The target is a bacterial GNAT family acetyltransferase: MYYAVVNILDYIELIGEESVVDVLSGFSCPKNKEIENFVRNNAVEFAKRKMSITYLLLDEYSRVLAIFAITHKAVQIWGKNLSSTLQKKIQRYAQKNEKTDEYALSAFLIGQFGKNYQHKDAPVPDGGKMMEAVLTILKHVQREIGGGVVYLECEEKPELLNFYQNEKNRFRKFGERLSEKENVNYIQMLRIL

The starting design is a 63-residue minibinder: MIITFFELPEYDEADADEIAEDLRRRGINVKVRPQGRGSVMLIFESPEDARKFERLLREERRR

The site comprises the target's N-terminal strand, Met1 to Asn7, and an adjoining helical face that includes Lys129, Glu132, Ala133, Thr136, Ile137 and His140. The binder's first strand pairs with the target's strand, its other strands face the helix, and its second helix reaches target Tyr2 and Glu60. All structures and binding effects here are computed estimates, untested by experiment. Each design mutates the template, the best sequence so far, and is compared with it.

## Design 1

Met41→Ile + Ile43→Arg seems, in the model, to diminish affinity greatly. In the template, these third-strand residues cover target Glu132, Ala133 and Thr136; the variant has no reliable placement. Branching at 41 or a charge at 43 may fit this surface poorly, but their effects cannot be separated.

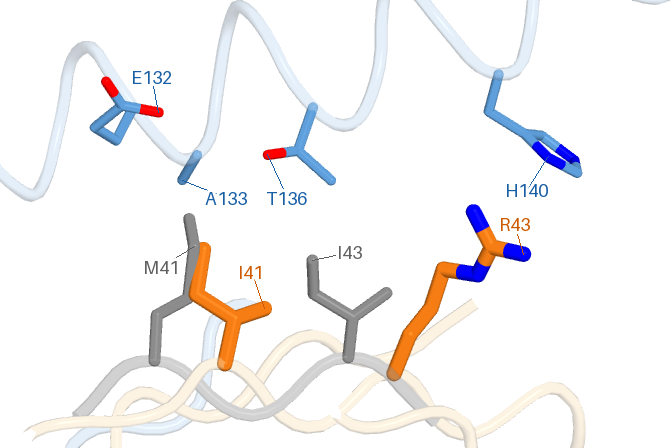
Met41→Ile + Ile43→Arg near target Glu132, Ala133, Thr136 and His140, with old side chains gray, new ones orange and target residues blue. Each close-up shows one of several predicted models, with close polar atoms joined by dashes; the discussion ignores those that don't recur across predictions.

## Design 2

Were the binder to take on Thr4→Ile, the predicted result would be improved binding. Threonine touches target Tyr2 and Ala4, whereas isoleucine keeps only Tyr2, and binder Met41 gains target Thr136. Isoleucine suits a strand as threonine does, and probably offers the aromatic ring a better nonpolar partner. This becomes the template.

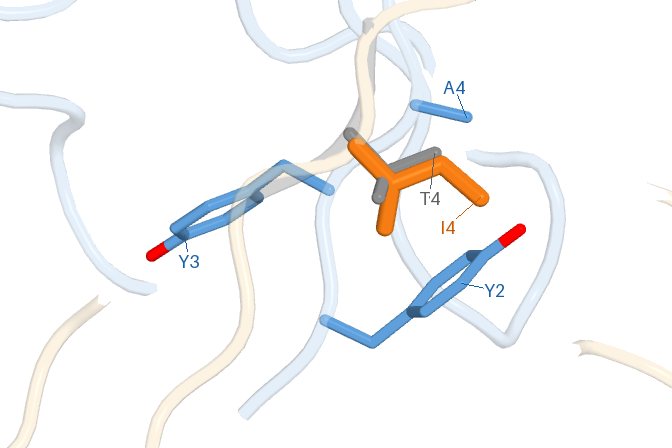
Thr4→Ile beside target Tyr2, Tyr3 and Ala4.

## Design 3

Given Glu7→Asn, the model would expect unaltered binding. Asparagine retains the backbone hydrogen bond to target Met1 but gives up the salt bridge to target Lys129, which therefore appears dispensable. The template stays.

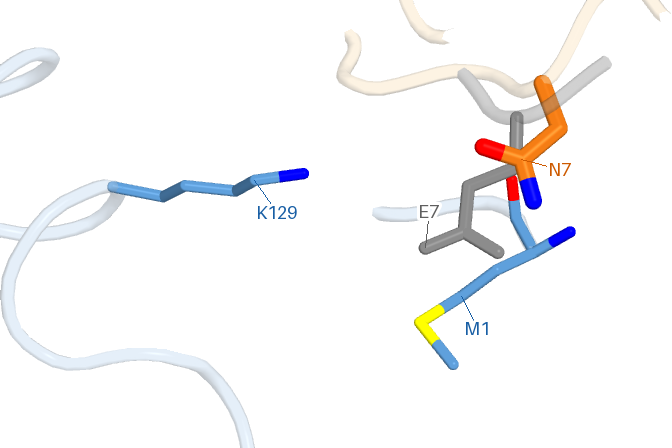
Glu7→Asn with target Met1 and Lys129.

## Design 4

With Ile3→Trp + Ile4→Thr in place, the binder is predicted to fall far below the template. Ile3 ordinarily hydrogen-bonds to the backbone of target Val5 and nestles among target Ala133, Thr136 and Ile137; now the model cannot place the binder with certainty. Tryptophan may be too bulky for that space, although the return to Thr4 also undoes a gain.

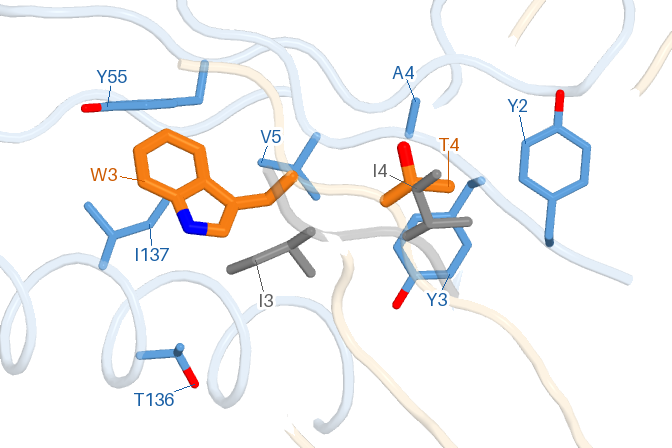
Ile3→Trp + Ile4→Thr near target Tyr2, Val5, Thr136 and Ile137.

## Design 5

For the Ile43→Ala variant, the computed verdict is an impaired binder. Isoleucine rests against target Thr136, which alanine scarcely reaches. New contacts elsewhere, with target Tyr2 and His140, apparently do not repay the lost nonpolar cover.

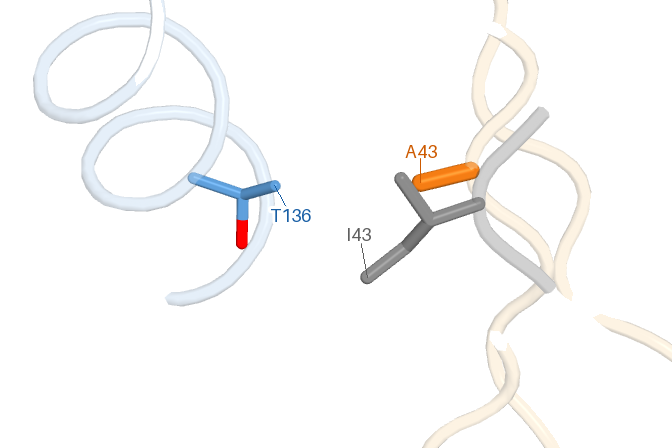
Ile43→Ala opposite target Thr136.

## Design 6

Phe6→Leu + Arg33→Val seems to leave predicted affinity intact. Either residue at position 6 only grazes target Met1 and Tyr2. On the second strand, valine forfeits arginine's salt bridge to target Glu132 and hydrogen bond to Thr136, while binder Ser39 regains a hydrogen bond to target Lys129. Gains and losses may cancel, and neither mutation is kept.

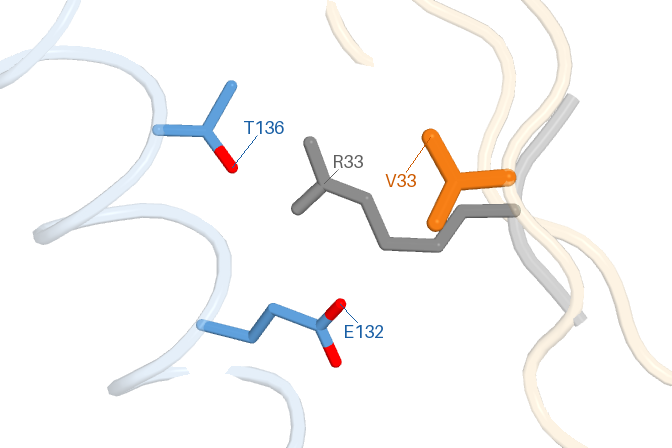
Arg33→Val facing target Glu132 and Thr136.

## Design 7

Were the binder to adopt Arg61→Lys, no change in binding would be expected. Both side chains extend from the second helix to form a salt bridge with target Glu60, so either positive group seems adequate. The template retains arginine.

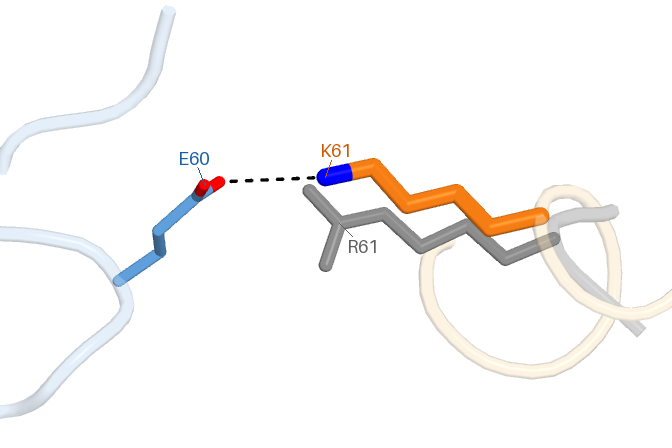
Arg61→Lys beside target Glu60.

## Design 8

Given Glu7→Asp + Val40→Pro, the model expects improved binding. The shorter aspartate keeps the salt bridge to target Lys129 and touches Tyr3, but leaves target Met1. The binder shifts, its Ile3 losing target Val5 as its Ile2 meets target Ile137 and His140. Neither residue at 40 makes lasting target contact, though proline may stiffen that loop. The credit cannot be divided, and both mutations enter the template.

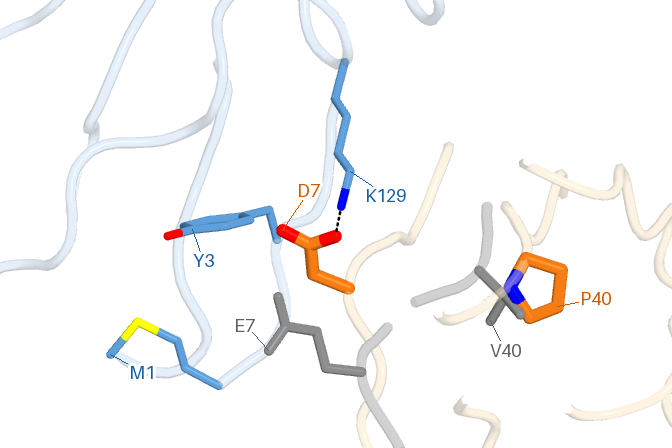
Glu7→Asp + Val40→Pro, with target Met1, Tyr3 and Lys129.

## Design 9

Carrying Phe6→Glu + Pro9→Ala, the binder is predicted to underperform the template badly. In the template's shifted position, Phe6 bonds to the backbone of target Tyr3 and lies against target Tyr3, Leu57 and Lys129. The binder moves again, leaving glutamate against Tyr2 alone, and position 9 loses a faint contact with target Met1. A charge plausibly suits that largely nonpolar patch poorly, though alanine may also contribute.

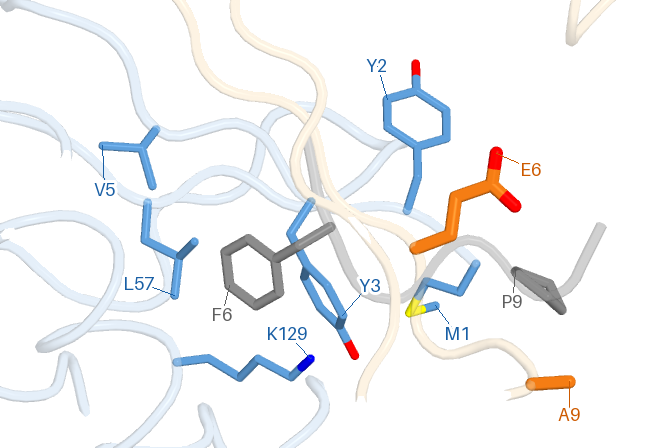
Phe6→Glu + Pro9→Ala near target Met1, Tyr2, Tyr3, Leu57 and Lys129.

## Design 10

The Ile3→Val + Leu57→Gln variant is modeled as an impaired binder. Valine preserves isoleucine's contact with target Val6, but glutamine largely abandons target Tyr2, against which the binder's leucine lay. Lost nonpolar contact with that ring is a likely, though not isolated, cause.

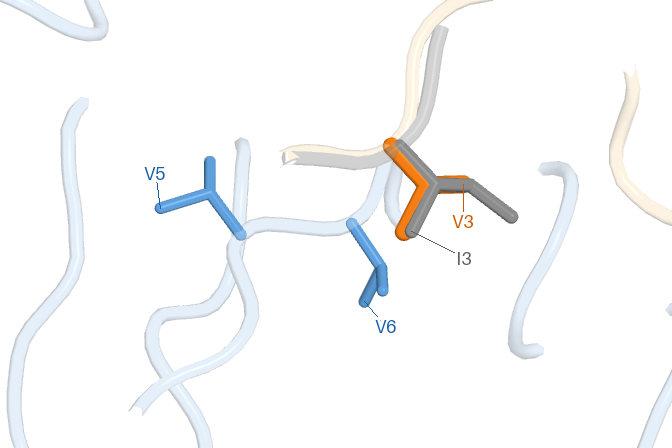
Ile3→Val beside target Val5 and Val6.

## Design 11

Ile2→Val appears to enhance predicted affinity. Isoleucine contacts target Ile137 and His140, whereas valine lies against target Val6. Binder Met1 takes over the vacated helical surface, and the backbone bond to target Val5 passes from binder Ile4 back to Ile3. The smaller residue may favor this alignment of the strands, and it joins the template.

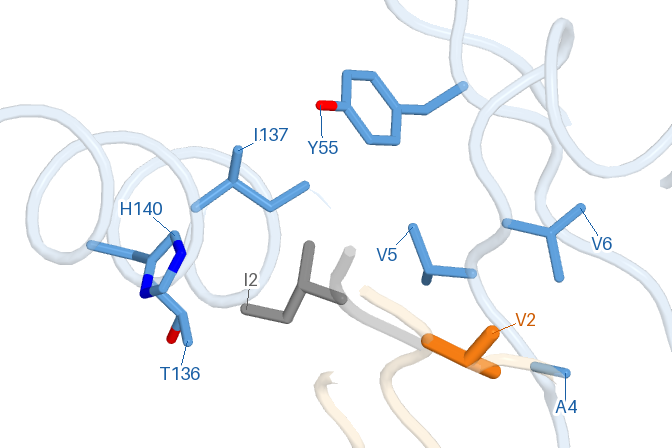
Ile2→Val near target Val5, Val6, Ile137 and His140.

## Design 12

Were the binder to take on Phe5→Leu + Arg33→Asp, the computed result would be a large loss of binding. Phe5 bonds to the backbone of target Tyr3 and contacts target Tyr3, Leu57 and Lys129; leucine merely brushes Tyr2 and Tyr3. Aspartate removes the salt bridge to target Glu132 and may repel that residue. Either change could be costly.

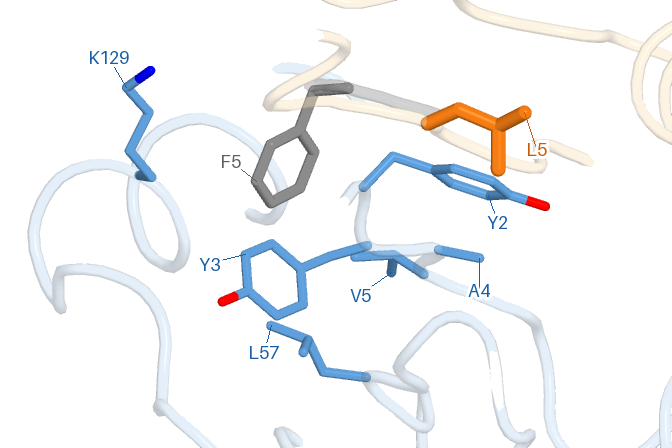
Phe5→Leu near target Tyr2, Tyr3, Leu57 and Lys129.

## Design 13

Given Arg33→His, the model would expect sharply diminished binding. Histidine, shorter and mostly uncharged, loses the salt bridge to target Glu132 and hardly reaches Thr136. The strand pairing also slips, with binder Ile4 replacing Ile3 opposite target Val5. Arginine may help hold this template in alignment, although valine was tolerated alongside Leu6 in an earlier one.

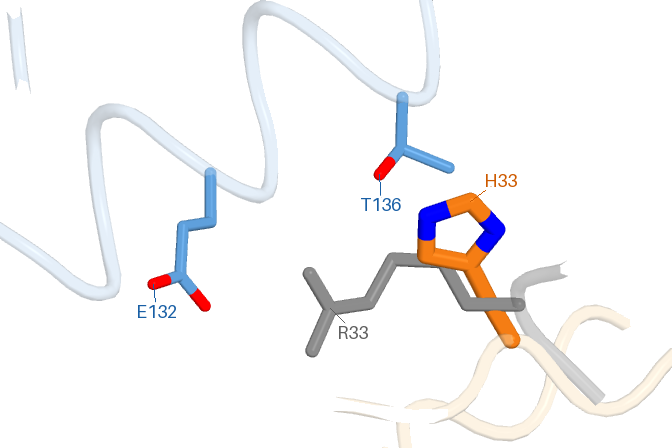
Arg33→His facing target Glu132 and Thr136.

## Design 14

With Asp7→Val in place, the binder is predicted to trail the template by a wide margin. Aspartate here bonds to the backbone of target Met1 and touches Tyr3; with valine, no dependable complex emerges. Since asparagine was tolerated earlier, this end of the strand probably needs a polar or unbranched side chain more than a charge.

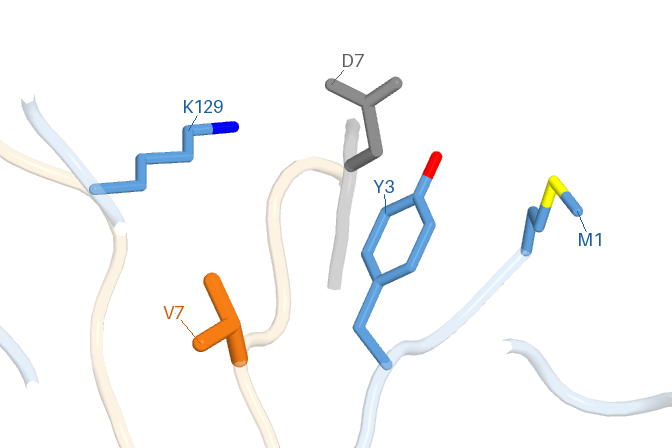
Asp7→Val laid onto the template's pose, with target Met1, Tyr3 and Lys129.

## Design 15

For Glu45→Gln, the predicted verdict is a weaker binder. This loop residue goes from skimming target His140 to hydrogen-bonding with it, while binder Ser39 loses its bond to target Lys129. These contacts do not clearly explain the decline, but they show that a new hydrogen bond need not help.

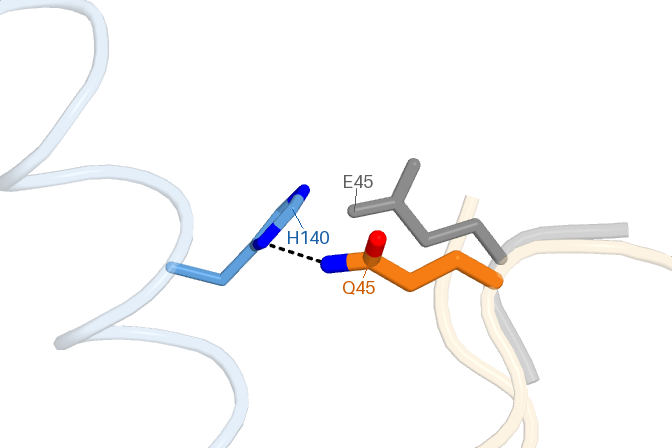
Glu45→Gln beside target His140.

## Design 16

Ile4→Glu seems to reduce modeled affinity severely. Isoleucine lies against target Tyr2 and Ala4, and the variant finds no convincing placement. The order of isoleucine, then threonine, then glutamate suggests that this position favors a nonpolar, strand-forming side chain.

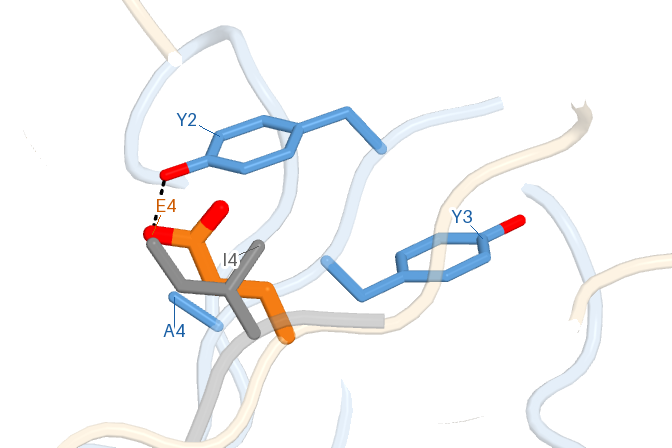
Ile4→Glu beside target Tyr2, Tyr3 and Ala4.

## Design 17

Were the binder to adopt Phe5→Leu alone, a loss of binding would be expected. Leucine leaves the patch formed by target Tyr3, Leu57 and Lys129 for Tyr2 and Ala4, and the strand pairing slips. The aromatic ring probably anchors the alignment. The drop is smaller than in Design 12, suggesting that Asp33 added to the damage there.

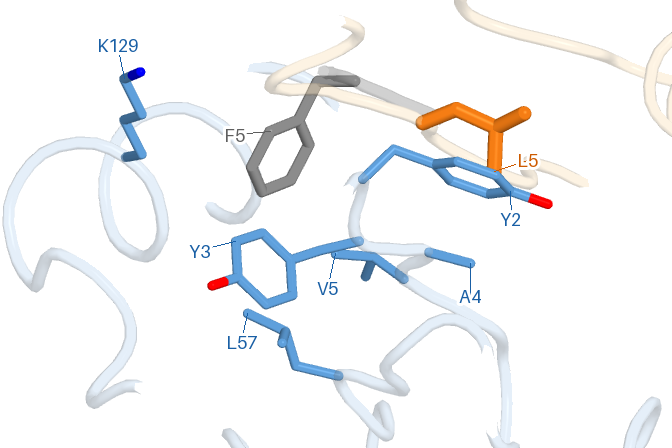
Phe5→Leu near target Tyr2, Tyr3, Ala4, Leu57 and Lys129.

## Design 18

Given Phe6→Leu, the model expects improved binding. Phenylalanine lies against target Tyr2, whereas leucine only grazes Tyr2 and Met1. Binder Leu8 now reaches target Met1 and binder Gln35 hydrogen-bonds to target Glu132, though Ser39 lets go of target Lys129. The benefit may be indirect, with the smaller side chain letting its neighbors settle. The mutation is kept.

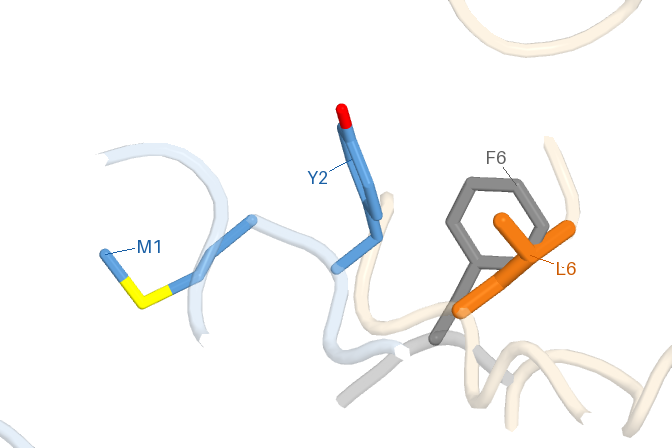
Phe6→Leu beside target Met1 and Tyr2.

## What the target favors

The best sequence is Design 18, predicted to bind far better than the start through a confidently modeled interface. It carries Ile2→Val + Thr4→Ile + Phe6→Leu + Glu7→Asp + Val40→Pro: MVIIFLDLPEYDEADADEIAEDLRRRGINVKVRPQGRGSPMLIFESPEDARKFERLLREERRR

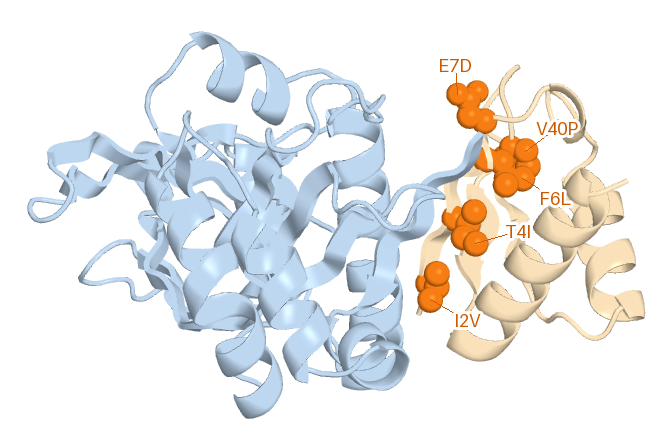
The final complex, with the target pale blue, the binder pale orange and the side chains that differ from the start as orange spheres.

The predictions favor a paired strand in which binder positions 3, 5 and 7 bond to the backbones of target Val5, Tyr3 and Met1. Its preferred side chains are valine at 2, moderately sized isoleucine at 3 and 4, an aromatic ring at 5, leucine at 6 and a polar residue at 7. Around the strand, the best design places nonpolar Met41 and Ile43 over the target's helix and Leu57 against target Tyr2. It pairs Arg33 with target Glu132 and a positive residue at 61 with target Glu60.

The models disfavor glutamate at 4, leucine at 5, histidine at 33, alanine at 43, glutamine at 45 and valine at 7. Bulk at 3, branching at 41, charge at 6 or 43, aspartate at 33 and polarity at 57 are also suspect, though each was tried only in combination.